# Nanobody variants against Mycobacteroides lipoprotein LppU

The target was lipoprotein LppU from Mycobacteroides: MLTPVDCQDSRANYRVIQRVAKPQECVGDADRQYYQNDKDGEWTACLDLAWNSRNCMSFESKDLVSQVDCADSRALDRERPTQLLLNSATAAGCAYGGFAHPIRRFTVCTETQN

The starting nanobody, numbered sequentially along its chain: QVQLVESGGGVVQPGRSLRLSCAASGFTFSEALMGWYRQAPGKQRELVASIDPAGDSIYYADSVKGRFTISRDNSKNTMYLQMNSLKPEDTAVYYCAKLVIDPRGRETLVWGQGTQVTVSS

Backbone model:
Amino acid sequence: MLTPVDCQDSRANYRVIQRVAKPQECVGDADRQYYQNDKDGEWTACLDLAWNSRNCMSFESKDLVSQVDCADSRALDRERPTQLLLNSATAAGCAYGGFAHPIRRFTVCTETQN
Amino acid sequence: QVQLVESGGGVVQPGRSLRLSCAASGFTFSEALMGWYRQAPGKQRELVASIDPAGDSIYYADSVKGRFTISRDNSKNTMYLQMNSLKPEDTAVYYCAKLVIDPRGRETLVWGQGTQVTVSS
Repeated sequence: MLTPVDCQDSRANYRVIQRVAKPQECVGDADRQYYQNDKDGEWTACLDLAWNSRNCMSFESKDLVSQVDCADSRALDRERPTQLLLNSATAAGCAYGGFAHPIRRFTVCTETQN
Repeated sequence: QVQLVESGGGVVQPGRSLRLSCAASGFTFSEALMGWYRQAPGKQRELVASIDPAGDSIYYADSVKGRFTISRDNSKNTMYLQMNSLKPEDTAVYYCAKLVIDPRGRETLVWGQGTQVTVSS
């Protein structure tokens, strides 16, 4: 009954990009990590923010990020994705900034919503 | 606080050279990734060249490779762009920029006021 549908749901906040044993095995530019260690062994989900061109991401805090309507003025620190730059290790090519991934070499350009 | 002041722009004939300077203050210049950007009328601002803090990793846009040289002097808090073999398509406002990373991990650019470069006969 536990299904990864939430990971592929368009309202999901994160995408799993790797499943590894220890957090150190995640690619160094993964956006987040979720570590679990129980009697069946340890494992880590390596995660990216689930950018969606139809929505914004709200950064209420470092660890509290959610997909929201870009027009929702009650949500904090909303970022609208504007472009995906391939083969880019920085946000230097973004008109309004963005989130770089220097190891996998892609950048999500964004525009801050106010 | 952060200030970036460009200079060295002007009107020149095709084939000539210009050297742009960017005087920086209000931050630790020697630790900053810096770049030159340009914006022609009616077009989006584009990255021309960038240089890491040590001057070891340099990027050039294909349109300027071999003609433009970016450099920095960390002792003078100054970045330069030597522009040789100028063409009419190099006409633009040129901006100095500093890369900034906020607590969310978002990278943004802080801009100078710009300096006009016009290449025409």

All structures and binding effects described here came from computation, not measurement.

## G55L/E107Q

In the binder, Gly55 of CDR2 had no stable partner, while Glu107 of CDR3 rested against target Ala91 and hydrogen-bonded to the backbones of Ala91 and Gly98. The prediction for G55L/E107Q was enhanced affinity, and this mutant became the current lead. Gln107 kept the same contacts and Leu55 added none, so the contacts neither explained the gain nor showed which edit produced it.

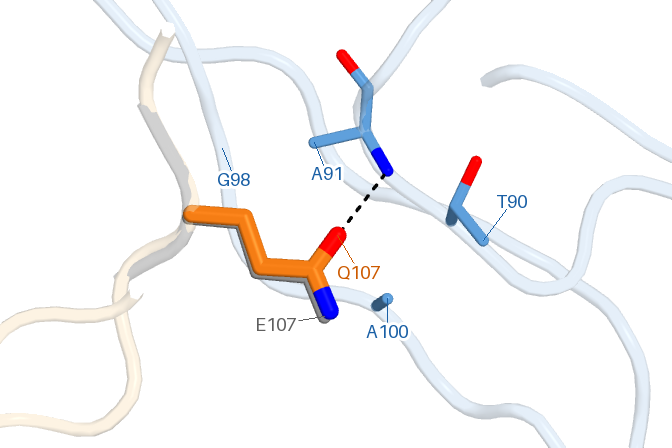
E107Q beside target Ala91 and Gly98, with the old side chain gray, the new one orange and target residues blue. Here and below, any dashes link polar atoms that lie close in one sampled model; the text goes by what most predictions agree on, which may be fewer bonds.

## L109F

Leu109, in the binder's CDR3, only grazed target Ala92 and Cys94. The modelled interaction benefited greatly from L109F, and the edit was carried forward. Phe109 packed against target Ala92 and Tyr96, suggesting that its broad, nonpolar ring covered a stretch of loop that leucine could scarcely reach.

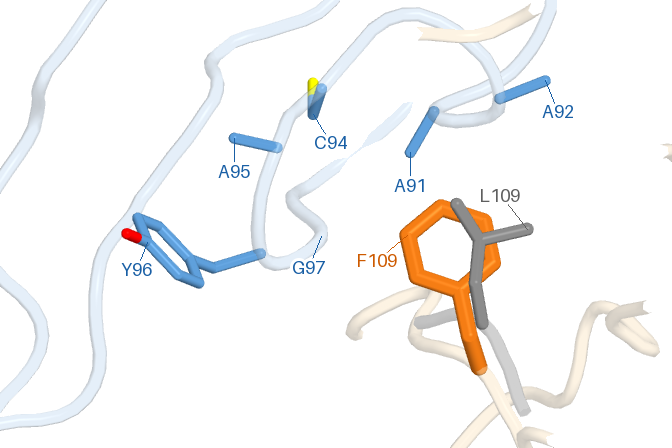
L109F with target Ala92, Cys94 and Tyr96.

## R104K

Binder Arg104, in CDR3, lay against target Phe59 and formed a salt bridge with Glu79. Per the model, R104K impaired recognition, and the current lead stood. Lys104 bridged to both Asp77 and Glu79 of the target, but the binder shifted. Its framework lost two contacts with target Ala92, a hydrogen bond from Tyr37 and packing from Leu47, which may have outweighed the extra salt bridge.

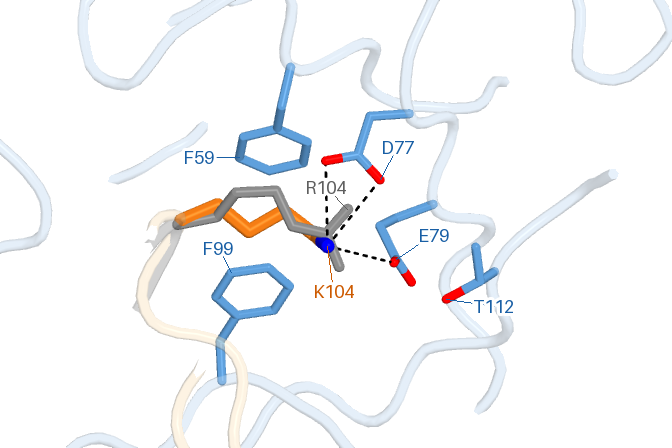
R104K with target Phe59, Asp77 and Glu79.

## G105S/R106K

In the binder's CDR3, Gly105 brushed target Gly98 and Phe99. Its neighbor Arg106 stretched across target Gly97 to Phe99, paired with Glu79, and hydrogen-bonded to Tyr96 and Thr110. What followed from G105S/R106K was a predicted impairment of binding, and neither edit was kept. Ser105 remained peripheral. Lys106 retained the salt bridge but traded a bond to the backbone of target Thr110 for one to Thr112, and the same two framework contacts disappeared. Charge alone seemed insufficient, although the serine could have shared the blame.

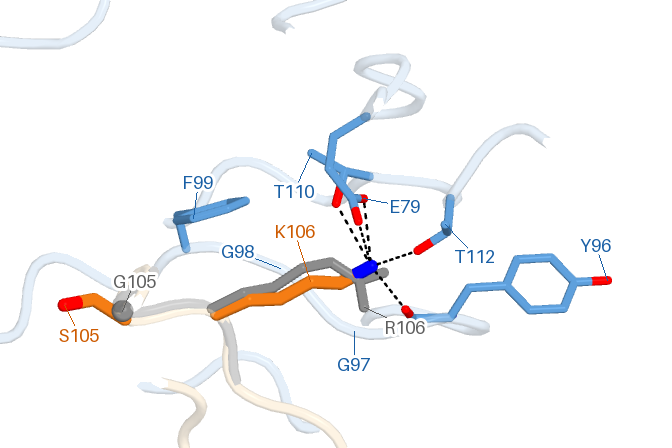
G105S/R106K with target Glu79, Phe99, Thr110 and Thr112.

## Q107S

Binder Gln107 engaged target Ala91 through its side chain and Gly98 through its backbone. Computed binding worsened with Q107S, so glutamine stayed. Ser107 preserved only the backbone pairing, probably because serine was too short to reach target Ala91.

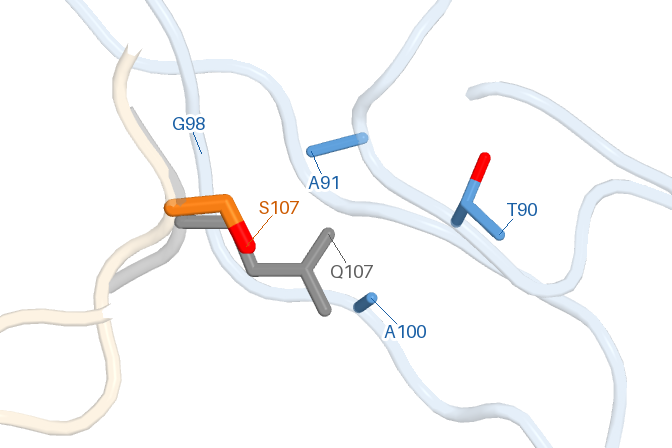
Q107S near target Ala91 and Gly98.

## R104Y/F109L

Binder Arg104 contacted target Phe59 and Glu79, while binder Phe109 covered target Ala92 and Tyr96. R104Y/F109L was expected to weaken binding severely and was set aside. Tyr104 moved to target Ser61 and Lys62, Leu109 merely skimmed the loop, and binder Arg106 lost part of its hold. Removing a salt bridge and aromatic packing together plausibly accounted for the large decline.

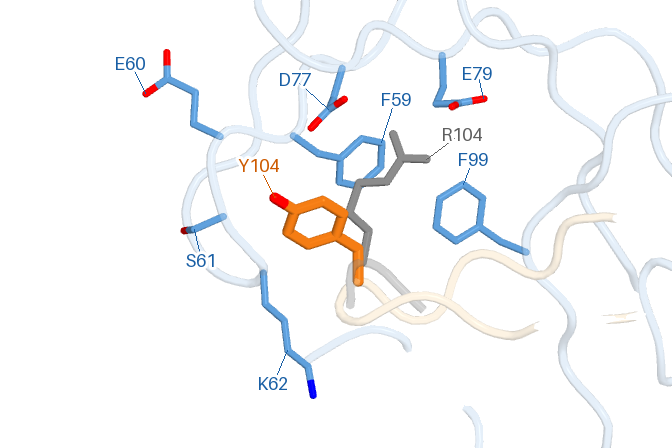
R104Y among target Phe59, Ser61, Lys62 and Glu79.

## P103K/F109N

Pro103 of the binder's CDR3 lightly touched target Lys62, whereas binder Phe109 sat firmly on target Ala92 and Tyr96. The prediction classed P103K/F109N as affinity-reducing, leaving the current lead unchanged. Neither new residue maintained contact with the target. Replacing the ring with a small polar amide was a likely cost, though the loss of proline's rigidity could also have mattered.

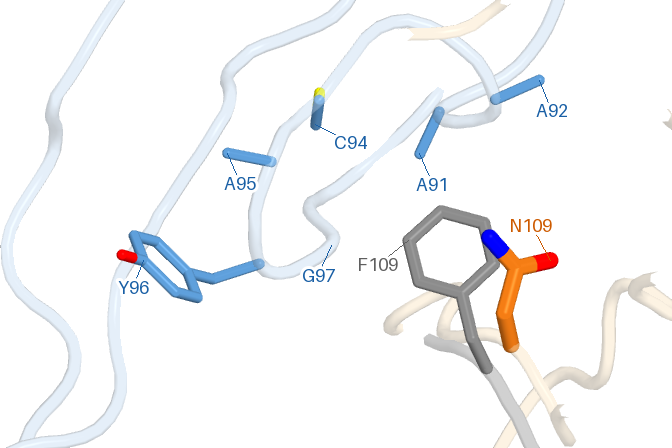
F109N with target Ala92 and Tyr96.

## R106L

Binder Arg106 combined packing along target Gly97 to Phe99 with polar bonds to Glu79, Tyr96 and Thr110. The predicted interaction suffered with R106L, and arginine was retained. Leu106 still lay on target Gly97 to Phe99 but made none of the polar bonds, and the binder moved, loosening its framework contacts. The position appeared to need a polar tip as well as a hydrocarbon stem.

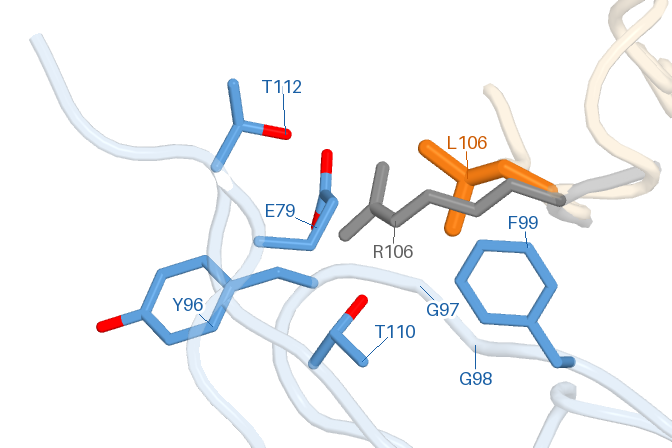
R106L with target Glu79, Gly98, Phe99 and Thr110.

## R106Q/Q107E

Binder Arg106 formed a salt bridge to target Glu79 amid several hydrogen bonds, and the adjacent Gln107 held target Ala91 and Gly98. According to the model, R106Q/Q107E greatly impaired recognition, and the pair was dropped. Gln106 hydrogen-bonded to target Glu79 and Thr110 but lost the salt bridge and the contacts with Tyr96 and Gly97. Glu107 kept its predecessor's contacts. Together the edits made CDR3 more negative, which presumably suited a site containing glutamate poorly.

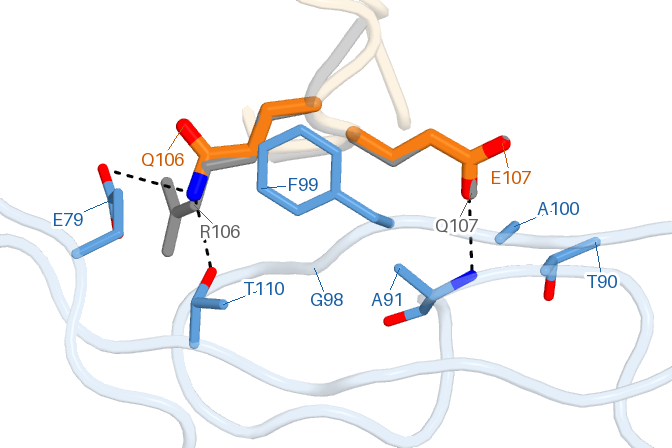
R106Q/Q107E with target Glu79, Ala91, Gly98 and Thr110.

## D52T

Asp52, in the binder's CDR2, made glancing contact with target Thr90. Modelled binding worsened with D52T, and the edit was not adopted. Thr52 had no persistent target partner, but so small a change in contact did little to explain the result.

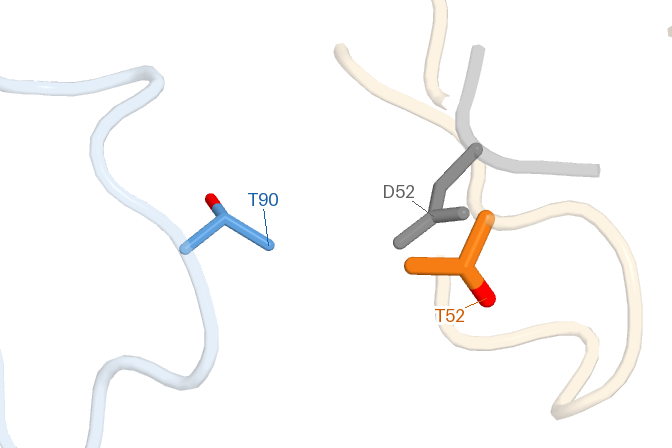
D52T near target Thr90.

## R104W/F109E

Binder Arg104 met target Phe59 and Glu79, and binder Phe109 met target Ala92 and Tyr96. The binder was changed by R104W/F109E, and a large predicted impairment followed, so the current lead remained. The mutant could not be placed reliably on the target, leaving its contacts unknown. Losing a positive charge while putting a carboxylate at a nonpolar contact offered only a tentative explanation.

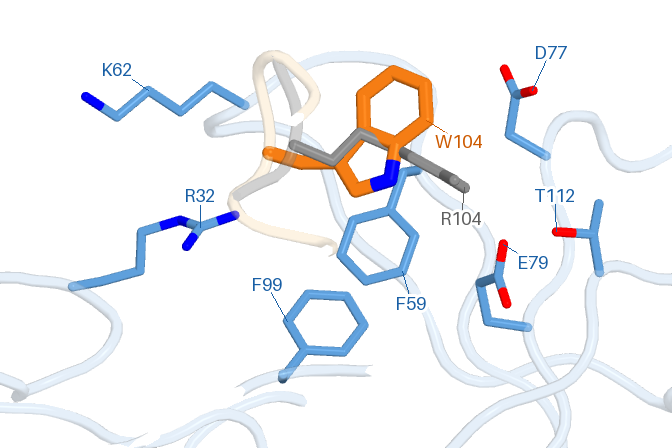
R104W with target Phe59, Asp77 and Glu79.

## F29V

Phe29, in the binder's CDR1, had no lasting contact with the target. F29V was predicted to strengthen binding, and the mutant became the current lead. Val29 also stayed off the interface. Elsewhere, binder Leu99 gained packing against target Ala91 and Ala92, and binder Arg106 gained a hydrogen bond to target Thr112. The smaller side chain may have acted indirectly by letting the binding loops settle differently.

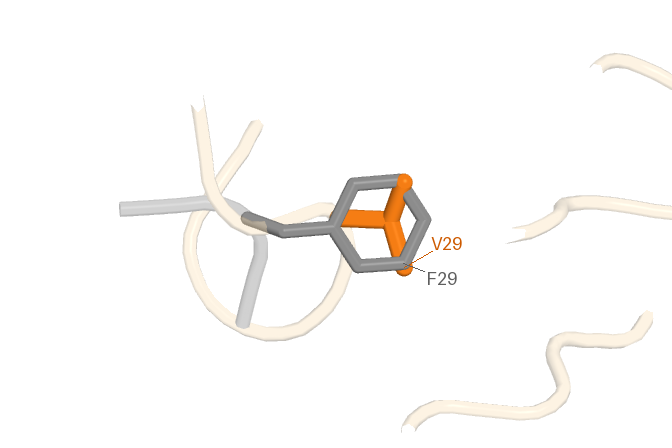
F29V, with no target residue near enough to be drawn.

## Q107N/F109L

In the current lead, Gln107 contacted target Ala91 and Gly98, and Phe109 rested on target Ala92, Cys94 and Tyr96. The computed verdict on Q107N/F109L was sharply reduced affinity, and both edits were discarded. No dependable bound structure emerged. Both side chains became smaller and may have fallen short of their partners, but there were no contacts to confirm this.

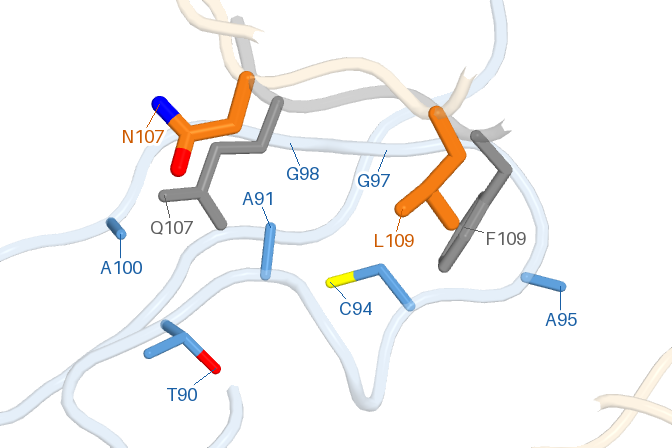
Q107N/F109L with target Ala91, Cys94 and Gly98.

## F109L

This mutant changed only binder Phe109, whose ring spanned target Ala92, Cys94 and Tyr96. The modelled interaction suffered greatly with F109L, so phenylalanine stayed. Leu109 only grazed target Ala92 and Cys94, and the contacts that had appeared with F29V were lost. This edit alone thus sufficed for a large decline, and the ring seemed to support neighboring contacts as well as its own.

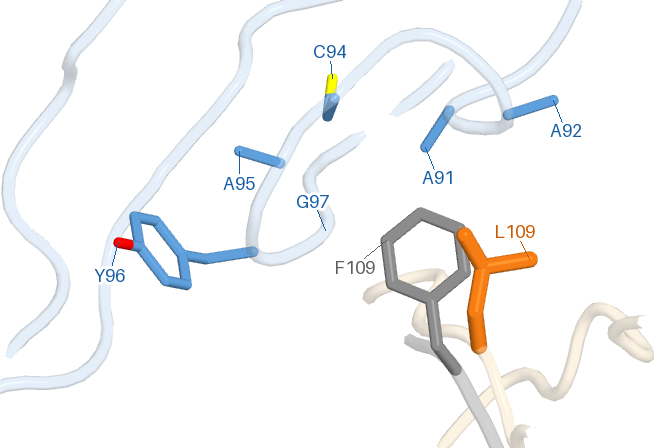
F109L beside target Ala92, Cys94 and Tyr96.

## F109Y

F109Y added a hydroxyl to the binder ring that packed against target Ala92, Cys94 and Tyr96. Per the model, recognition was severely impaired, and the edit was rejected. Tyr109 hydrogen-bonded to the backbones of target Ala91 and Cys94 and packed against Tyr96 and Gly97, but neither it nor binder Tyr37 packed against target Ala92. Accommodating the hydroxyl probably displaced the ring, at a cost the new hydrogen bonds did not repay.

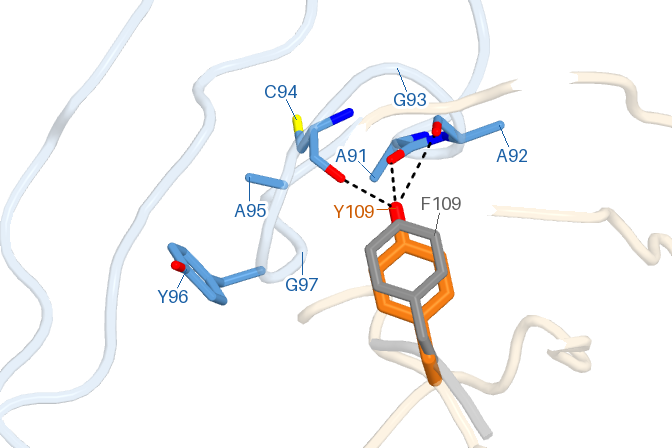
F109Y with target Ala91, Cys94, Tyr96 and Gly97.

## L33S/L99K

Binder Leu33 of CDR1 leaned on target Thr90, and binder Leu99 of CDR3 on target Ala91 and Ala92. What followed from L33S/L99K was weaker predicted binding, and both leucines were kept. Neither Ser33 nor Lys99 held a stable contact, and the framework again loosened around target Ala92. Polar side chains seemed ill suited to this methyl-rich patch, although the two effects were not separated.

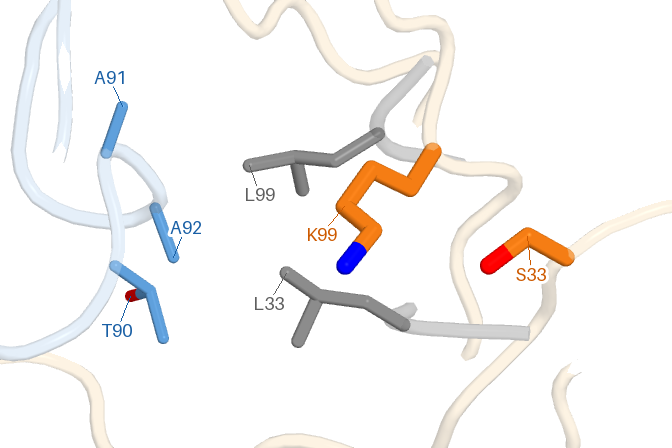
L33S/L99K with target Thr90, Ala91 and Ala92.

## T108S/F109L

Thr108 of the binder's CDR3 brushed target Tyr96, while the neighboring Phe109 covered target Ala92, Cys94 and Tyr96. Computed binding worsened greatly with T108S/F109L, and the current lead stood. Both new residues made only marginal contact, and binder Tyr37 and Leu99 lost their packing. Since F109L alone had caused a large decline, there was no need to invoke T108S.

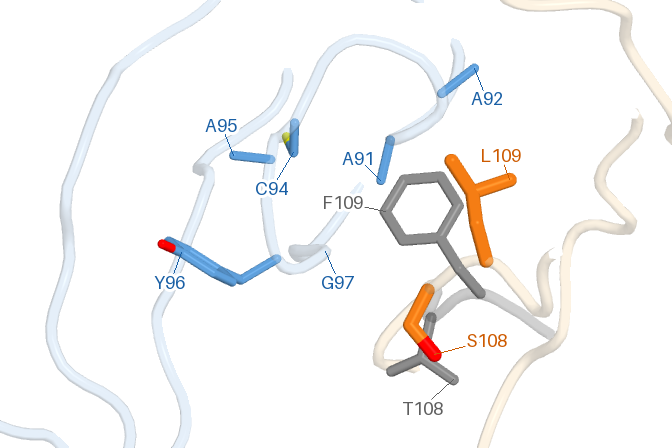
T108S/F109L with target Ala92, Tyr96 and Gly97.

## The final design and what the predictions favored

The best-ranked design carried F29V/G55L/E107Q/L109F. Its predicted binding was far better than that of the starting nanobody, and its interface was modelled with confidence.

Final sequence: QVQLVESGGGVVQPGRSLRLSCAASGFTVSEALMGWYRQAPGKQRELVASIDPALDSIYYADSVKGRFTISRDNSKNTMYLQMNSLKPEDTAVYYCAKLVIDPRGRQTFVWGQGTQVTVSS

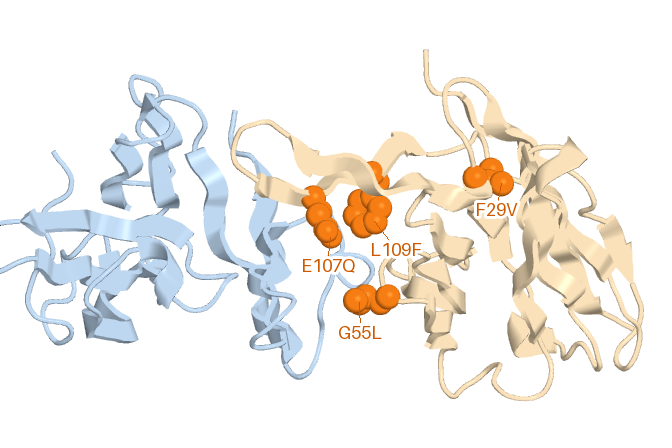
The whole final complex, with the target pale blue, the binder pale orange and side chains that differ from the start shown as orange spheres.

The predictions favored a binder that covered the target loop from Thr90 to Tyr96 with largely nonpolar side chains. Binder position 109 called for phenylalanine, with both leucine and tyrosine far worse. Binder Leu33, Leu47, Leu99 and Tyr37 completed the cover, and a smaller residue at position 29 apparently helped from outside the interface.

Beside this patch, the predictions favored arginine at binder positions 104 and 106, both paired with target Glu79, and glutamine at 107, long enough to reach target Ala91. They disfavored removing those positive charges, shortening residue 107, and putting polar groups into the nonpolar cover. An extra salt bridge or hydrogen bond brought no predicted benefit when it came with a weaker framework hold on target Ala92.